An arginine on a surface helix marked the middle of the chosen site on the hydrogenase maturation protease of a Caldilineaceae bacterium. To one side lay a loop carrying a phenylalanine, and to the other a tryptophan and a pair of glutamates. The binder was an 80-residue minibinder. All structures and binding outcomes described here came from computation, and none was measured.

Target sequence: MLLLIAYGNSLRRDDGAGLVLAEQLAGLWQEEGVAIRHLALQQLAPELALEISSSEVAKVLFVDTACSDKEHVTLHPLTSQESGRILGHQLTPESLLLYAQQLYGRCPPAWLLTIPGSDFGFGEGFSATTAKYLREASTNAWQLYRQLEGL

Starting binder sequence: MKISDLPKELFPADVDLAALARAIERNDELDARGATLVVYVEPMPDHPRGNRALVTIEAEDPDGVVHVLFTPPIPARRRR

Computed backbone of the complex, before any changes:
């Protein structure tokens, strides 16, 4: 099973884009029989480490908006190395993977998918450029899926 | 133009009616604020079942903010 964890604030313009992207990908992949547990969150939380460690979870995909000048979504493999340390009071995907390994003895393969954002003002909706990246990522959903499968 | 004016062929026979109803309601709210409906039909060449397209329905405010109204799963227009 793929554990799909999207996070962001849908009331802060582009910061909600990862939530929409994950919903689109989940729908497209599930239609073709991919087993997915989809979590949509405002922010990451430490109890996710237990979910991540579950023997039913074969892979984890985190989806987030990044403040970036890239012109496309980016898929990065993640590790549970100490380089994922907490900065301030926020958790990172890497720190959750570290917690899963250290507290529960298991950390499946994980990736972070980021979509570039440029407008983080109050309100719903997206900048035109982020909306374009959302469409492009969704049309390429199966290229992304193959990358997760290692093809 | 509104979602209700769109060709039925853009929607699968098994479309999530609750999601569509919410999109229509949101479309009406945004239309009242001057937003313009924009529809994209874009190829998905790597789809496991071959030639498929993605339909994306958005509303764009006069100041350029984009609202995604109806998103996947919208299957390819050819369902055979």
């Amino acid at each position: 099973m793929l554990l799909l964890i999207a996070y962001g604030n849908s009331l802060r313009r582009d910061d909600g884009a990862g939530l929409v992207l994950a919903e689109q990908l989940a729908g497209l992949w599930q239609e073709e029989g991919v087993a997915i547990r989809h979590l949509a969150l405002q922010q990451l939380a430490p109890e996710l480490a237990l979910e991540i460690s579950s023997s039913e979870v074969a892979k984890v995909l985190f989806v987030d908006t990044a403040c970036s000048d890239k012109e496309h979504v980016t898929l990065h493999p993640l590790t549970s190395q100490e380089s994922g340390r907490i900065l301030g009071h926020q958790l990172t995907p890497e720190s959750l993977l570290l917690y899963a390994q250290q507290l529960y003895g298991r950390c499946p393969p994980a990736w972070l998918l980021t979509i570039p954002g440029s407008d983080f003002g109050f309100g719903e909706g997206f900048s035109a450029t982020t909306a374009k990246y959302l469409r492009e990522a969704s049309t390429n959903a199966w290229q992304l899926y193959r990358q997760l499968e290692g093809l | 133009m509104k979602i209700s004016d769109l060709p039925k062929e853009l929607f699968p026979a098994d479309v999530d009616l609750a999601a569509l109803a919410r999109a229509i309601e949101r479309n009406d709210e945004l239309d009242a604020r001057g937003a313009t409906l924009v529809v994209y039909v874009e190829p998905m060449p790597d789809h496991p079942r071959g030639n498929r397209a993605l339909v994306t329905i958005e509303a764009e405010d006069p100041d350029g903010v984009v609202h995604v109204l109806f998103t996947p799963p919208i299957p390819a227009r050819r369902r055979r």

In the starting model, the binder's Tyr40, Thr56 and Glu58, on its first two strands, met target Arg135. Its third strand ran along the target loop containing Phe126, and its loop from Met44 to Arg49 reached target Leu28, Glu31, Glu32, Trp142 and Arg146. Substitutions always refer to the binder. Each variant was made from, and compared with, the working design, meaning the best one up to that point.

With P43Y/H47I/V66L/P72F, predicted affinity fell sharply. No reliable pose emerged, so only the old contacts were known. Binder His47 had rested against target Glu32 and Trp142, while Val66 had made a backbone hydrogen bond to target Phe126 and touched Ala128 and Ala131. Leucine may have fitted poorly there, but any of the four substitutions could have contributed.

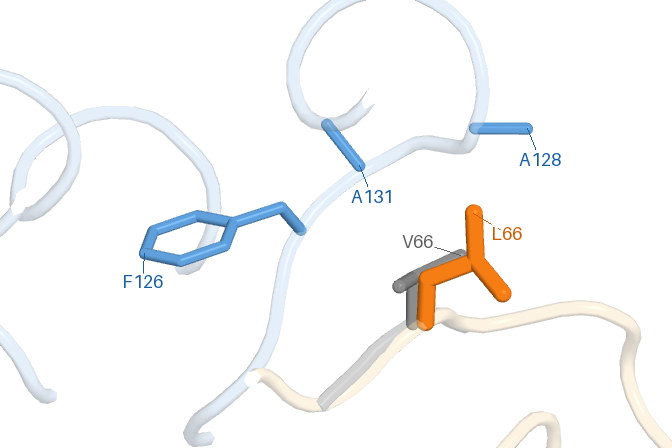
V66L overlaid on the earlier pose near Phe126, Ala128 and Ala131, with the old side chain gray, the new one orange and target residues blue. These views use one predicted model apiece and draw its polar contacts as dashes; a bond that most other predictions lack is treated as absent in the text.

Y40V/M44Q/R49K/E58Q sent computed binding far down. Binder Val40 still touched target Arg135, but Gln58 offered it a neutral hydrogen bond in place of a salt bridge. Gln44 left target Leu28 and hydrogen-bonded to the backbone of Ser138, and Lys49 paired with Glu32 but not Glu31. The new polar contacts apparently did not repay the lost charge pairing and nonpolar packing.

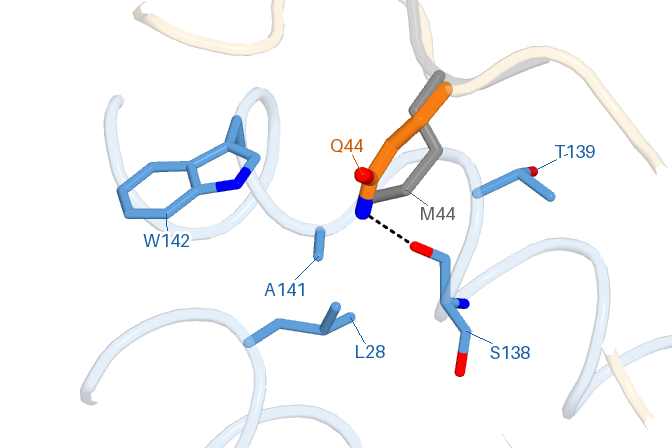
M44Q among target Leu28, Ser138 and Thr139.

Under T56N/V66W, the modelled interface deteriorated severely, and the binder could not be placed with confidence. Its Thr56 had lain against target Arg135, and Val66 against Ala128 and Ala131. Both original residues are β-branched and suit strands, whereas asparagine favors strands less and tryptophan probably needed more room than the alanines allowed.

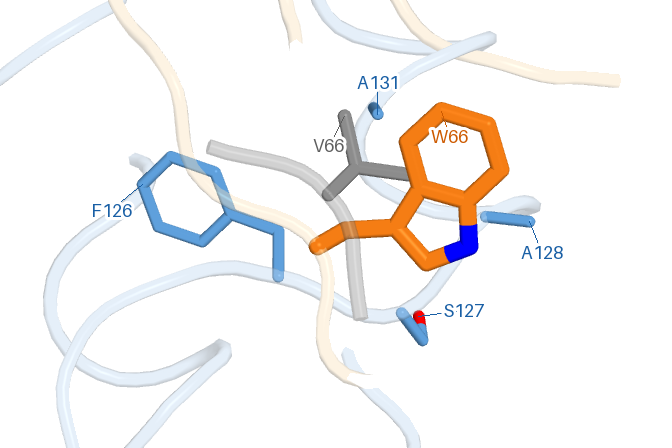
V66W overlaid on the earlier pose near target Phe126, Ala128 and Ala131.

E42D/R49K left predicted affinity essentially unchanged, and the starting design was retained. Binder Asp42 still packed against target Thr139, and Lys49 kept the salt bridge to Glu32 without the one to Glu31. This suggested that the same lysine had not been the main liability in Y40V/M44Q/R49K/E58Q.

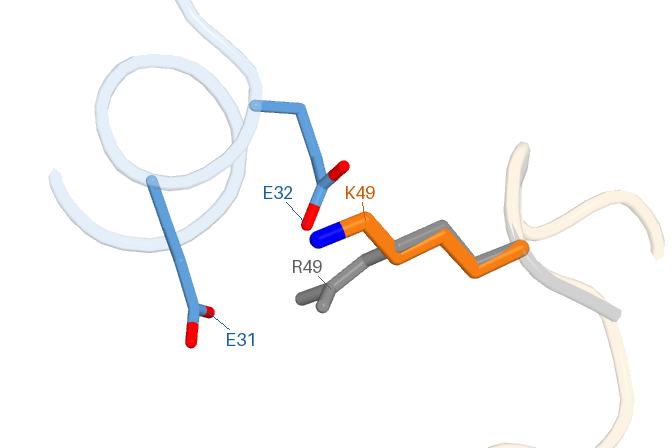
R49K beside target Glu31 and Glu32.

For E58D/G64A, computed binding went down steeply, leaving no trustworthy pose. Aspartate kept the charge of binder Glu58 but, being one methylene shorter, may not have reached target Arg135. Alternatively, the methyl added at binder Gly64, which had only grazed target Phe126 and Ala128, may have strained the backbone.

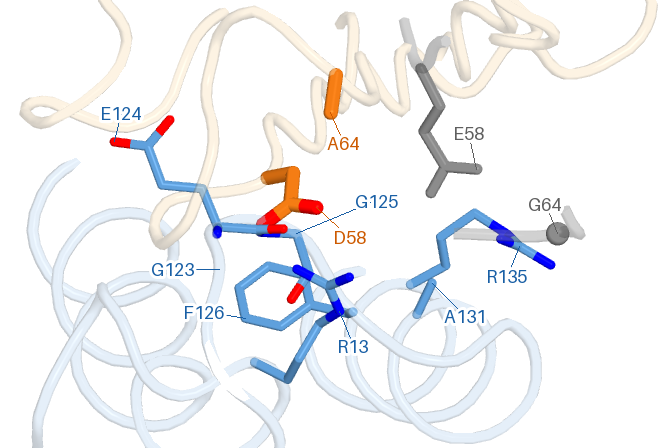
E58D and G64A overlaid on the earlier pose, with target Phe126, Ala131 and Arg135.

E42A/T56L/E58K/P72D brought a large fall in predicted affinity, with no dependable model of the complex. Binder Glu42 had touched target Thr139, and Thr56 and Glu58 had engaged Arg135. Replacing that arginine's acidic partner with lysine plausibly turned attraction into repulsion, while the larger Leu56 may have crowded it.

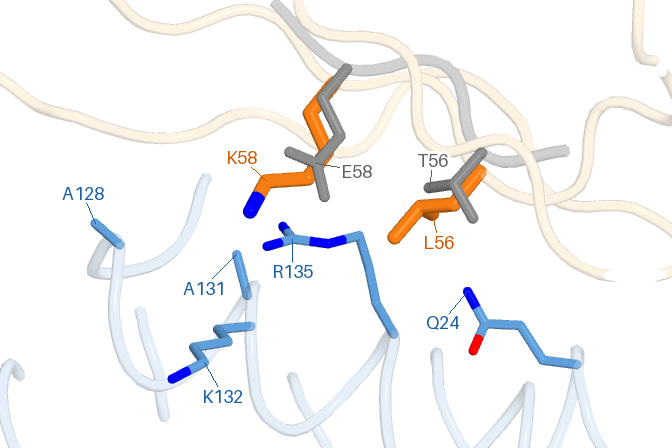
E58K and T56L overlaid on the earlier pose near target Ala131, Lys132 and Arg135.

The variant M44L/L54F/V66A/P72R made the modelled interface deteriorate greatly, and its pose was uncertain. It reshaped much of the nonpolar contact: binder Met44 had lain on target Leu28 and Thr139, Leu54 on Ser138 and Thr139, and Val66 on Ala128 and Ala131. All three stayed hydrophobic, hinting that shape mattered as well, although Arg72 could not be excluded.

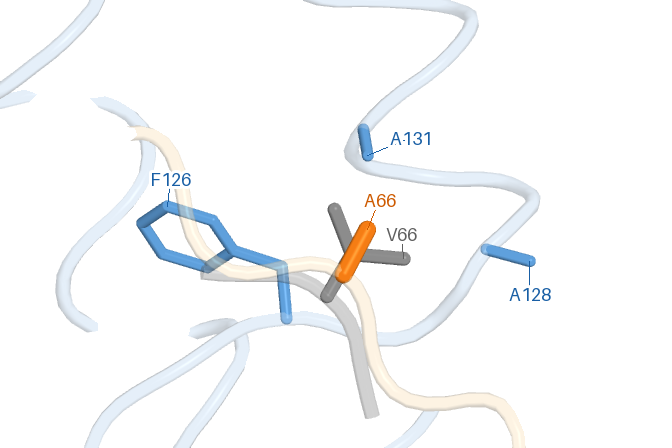
V66A overlaid on the earlier pose near target Phe126, Ala128 and Ala131.

After Y40M/E58Q, computed binding dropped a long way, and no convincing pose was found. Binder Tyr40 and Glu58 had both contacted target Arg135. An aromatic ring and a carboxylate are natural partners for a guanidinium group, and removing them together probably left the arginine poorly held.

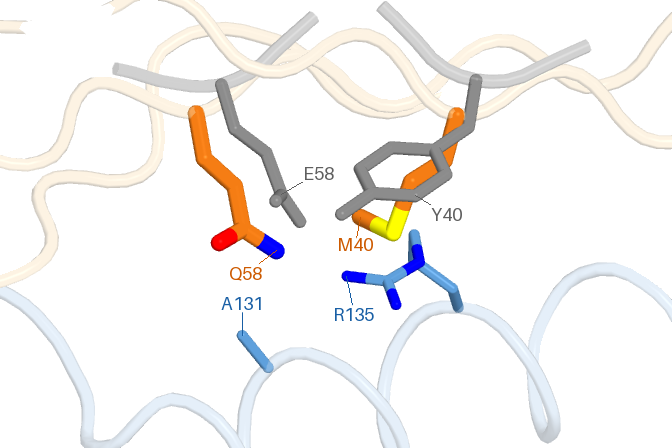
Y40M and E58Q overlaid on the earlier pose beside target Ala131 and Arg135.

R26P/V66T lowered predicted affinity, though less drastically. The salt bridge from binder Arg26 to target Glu124 disappeared, and proline may also have disturbed the binder's first helix. Thr66, shaped much like valine, preserved the backbone hydrogen bond to target Phe126 and the contact with Ala131, but lost Ala128.

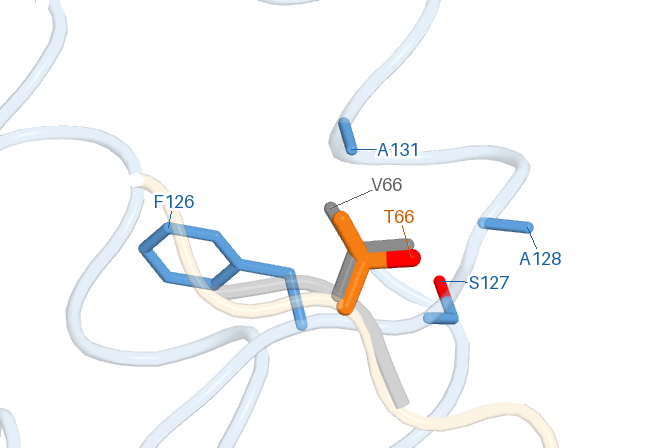
V66T against target Phe126, Ala128 and Ala131.

With Y40F/E42K/E58R/V68L, the modelled interface deteriorated badly and gave no reliable pose. Two binder acids became bases near target Arg135, so repulsion was a reasonable explanation. That would have masked any effect of removing the hydroxyl from binder Tyr40, or of enlarging Val68 where it met target Phe126.

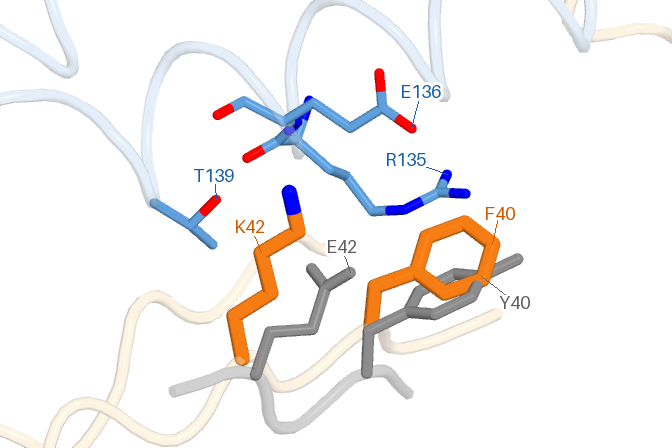
E42K and Y40F overlaid on the earlier pose near target Arg135, Glu136 and Thr139.

R26H/D46V/H47K/P72H held computed binding about level and was not carried forward. The binder lost its salt bridges to target Glu124 and Arg146, and Lys47 did not keep the histidine's contacts with Glu32 and Trp142. Meanwhile, binder Val46 settled against target Trp142 and Gln143, and binder Arg52 paired with Glu32. These outer contacts therefore seemed exchangeable.

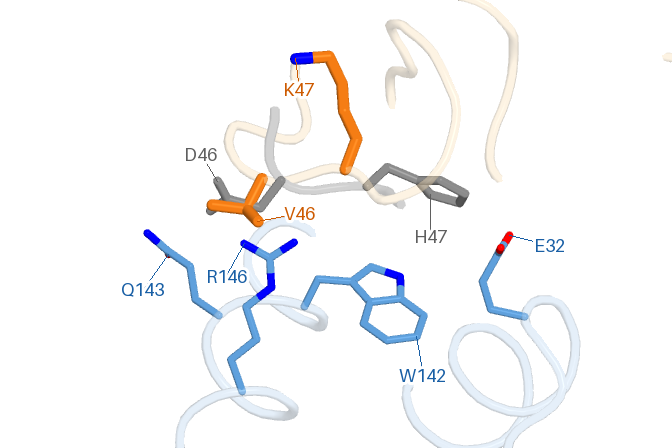
D46V and H47K near target Glu32, Trp142, Gln143 and Arg146.

Y40V/M44L/R49E/T71S caused predicted affinity to fall heavily. Binder Glu49 put a negative charge beside target Glu32, where arginine had formed a salt bridge. Leu44 kept target Thr139 but lost Leu28, Ser71 only brushed Gln24, and Val40 met Arg135 without an aromatic ring. A new hydrogen bond from binder His47 to Glu32 evidently did not compensate.

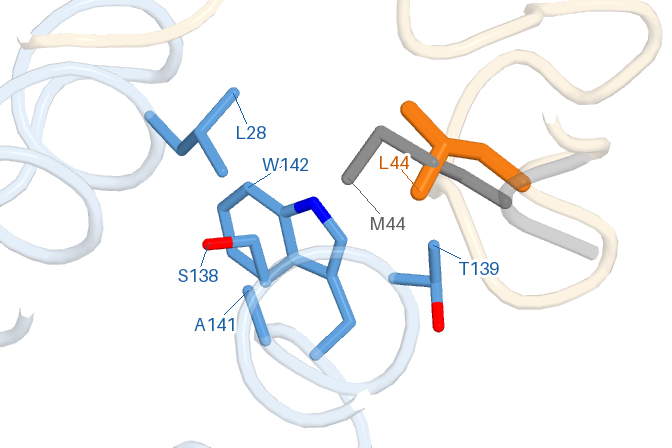
M44L among target Leu28, Ser138 and Thr139.

With P72K/P73V, the modelled interface improved, and this variant became the working design. Binder Pro72 had made no lasting contact, whereas Lys72 formed a salt bridge to target Glu31. Val73 only skimmed target Leu28 and Glu31. The gain could have come from the charge pair, or from freeing the third strand of two prolines, which lack the amide hydrogen used in sheet pairing.

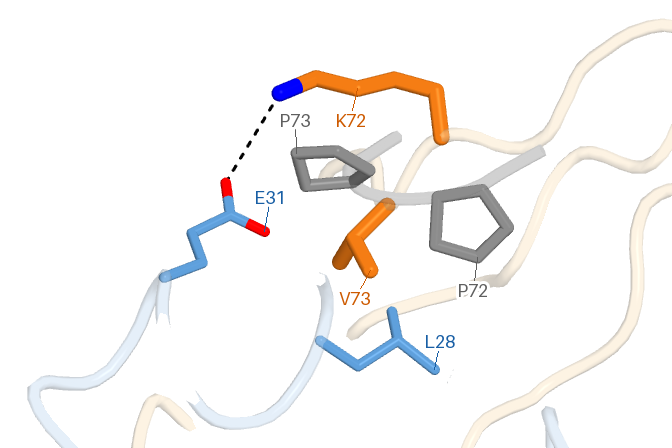
P73V and P72K beside target Leu28 and Glu31, with the old binder overlaid on the new pose.

D14V/R26I/G64K/V73I took computed binding down, despite some favorable-looking contacts. Val14 removed a binder acid from near target Glu31, Ile73 packed against target Leu28, and binder Pro48 gained contact with Glu32. However, Ile26 gave up the salt bridge to target Glu124, and Lys64, still barely in contact, replaced a glycine that the backbone may have needed. The contacts did not settle the cause.

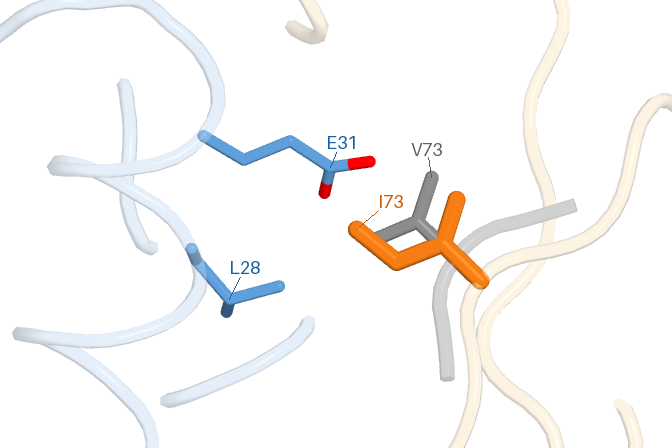
V73I next to target Leu28 and Glu31.

E25A/D31R/R33Q/K72N raised predicted affinity and became the new working design. The contacts did not explain this: the three substitutions in the binder's first helix lay at positions with no persistent target contact, Asn72 abandoned the salt bridge to target Glu31, and binder Met44 lost Thr139. Changes in helix stability or overall charge may have helped. The Lys72 salt bridge was dispensable, at least in this combination.

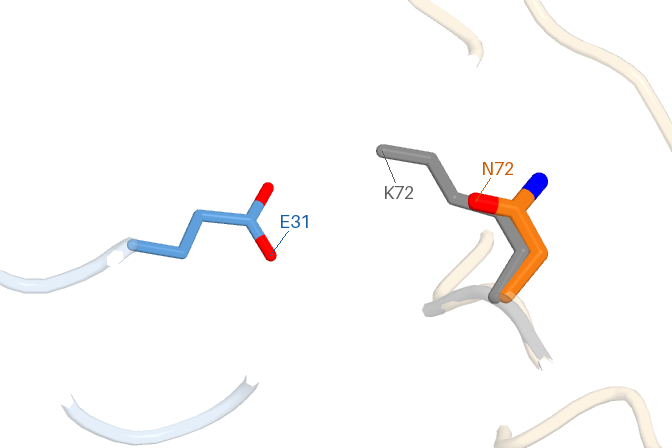
K72N near target Glu31.

Under Y40E/R49E, computed binding declined. Binder Glu40 lay against target Arg135 without forming a salt bridge, and Met44 regained Thr139. Glu49 again faced target Glu32 with a like charge. Repulsion there fitted both variants carrying R49E, although each had also lost the binder's Tyr40.

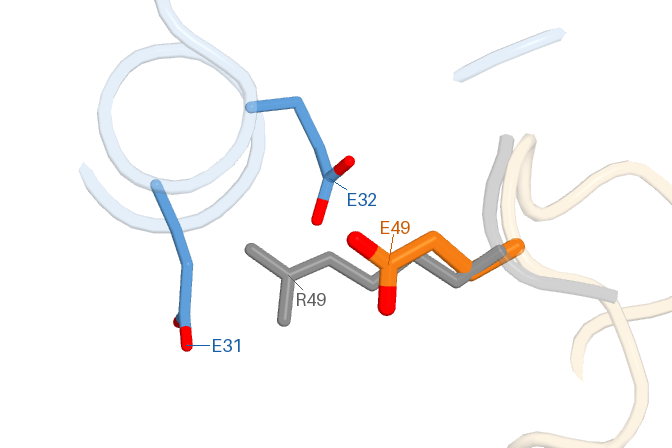
R49E beside target Glu31 and Glu32.

R26K/Y40N/M44F/D46N made the modelled interface deteriorate. Binder Lys26 kept the salt bridge to target Glu124, Asn40 still touched Arg135, and Phe44 spread across Leu28, Thr139 and Trp142. However, Asn46 lost the salt bridge to target Arg146, binder His47 left Glu32 and Trp142, and Glu42 left Thr139. The phenyl ring may have gained its contacts by displacing its neighbors.

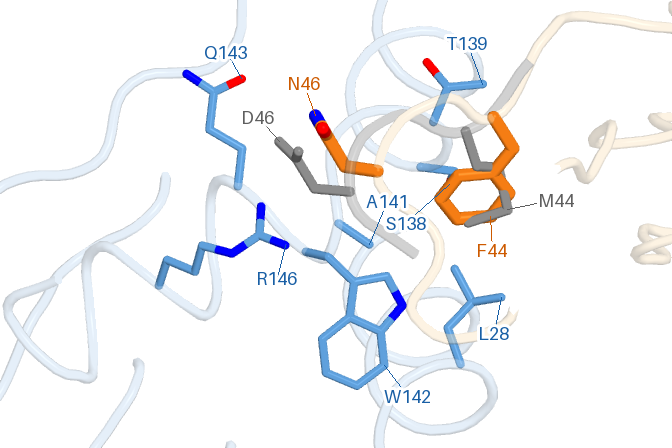
M44F and D46N among target Leu28, Thr139, Trp142 and Arg146.

The best design overall carried E25A/D31R/R33Q/P72N/P73V relative to the start. Its predicted affinity was far higher, and its interface was modelled with confidence.

Final binder sequence: MKISDLPKELFPADVDLAALARAIARNDELRAQGATLVVYVEPMPDHPRGNRALVTIEAEDPDGVVHVLFTNVIPARRRR

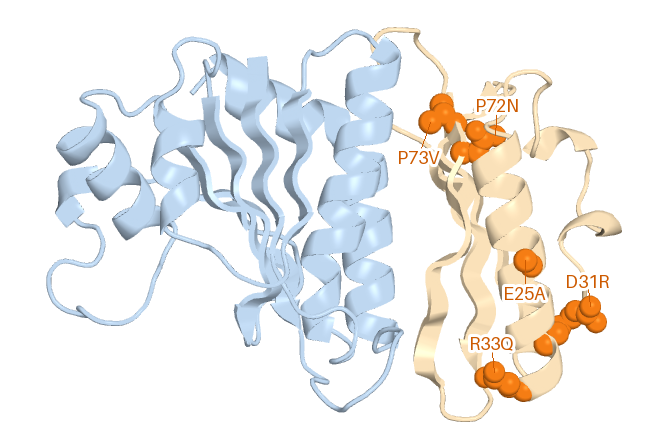
The final complex, with the target pale blue, the binder pale orange and side chains that differ from the start as orange spheres.

The predictions favored a binder that surrounded target Arg135 with an aromatic ring at position 40, a compact threonine at 56 and a full-length glutamate at 58. Binder Glu42 also formed a salt bridge to that arginine in the final model. Every variant that altered position 40, 56 or 58 lowered computed binding, although no substitution was tested alone. Along the target loop, the models favored valine at binder position 66, with its backbone bonded to Phe126 and its side chain against Ala128 and Ala131, flanked by Val65 and Val68. Binder Met44 against target Leu28, and Leu54 against Ser138 and Thr139, supplied further nonpolar contact that no variant bettered.

Toward the edge, the predictions favored arginine or lysine at binder position 49, opposite target Glu32, while the salt bridges to Glu124 and Arg146 appeared replaceable. The computed gains came with replacing the binder's prolines at 72 and 73 and altering helix positions away from the interface, leaving the central residues intact. The changes to avoid, according to the models, were positive charge near target Arg135, a shorter or neutral residue at binder position 58, an acid facing target Glu32, and a larger, smaller or more polar side chain at binder position 66.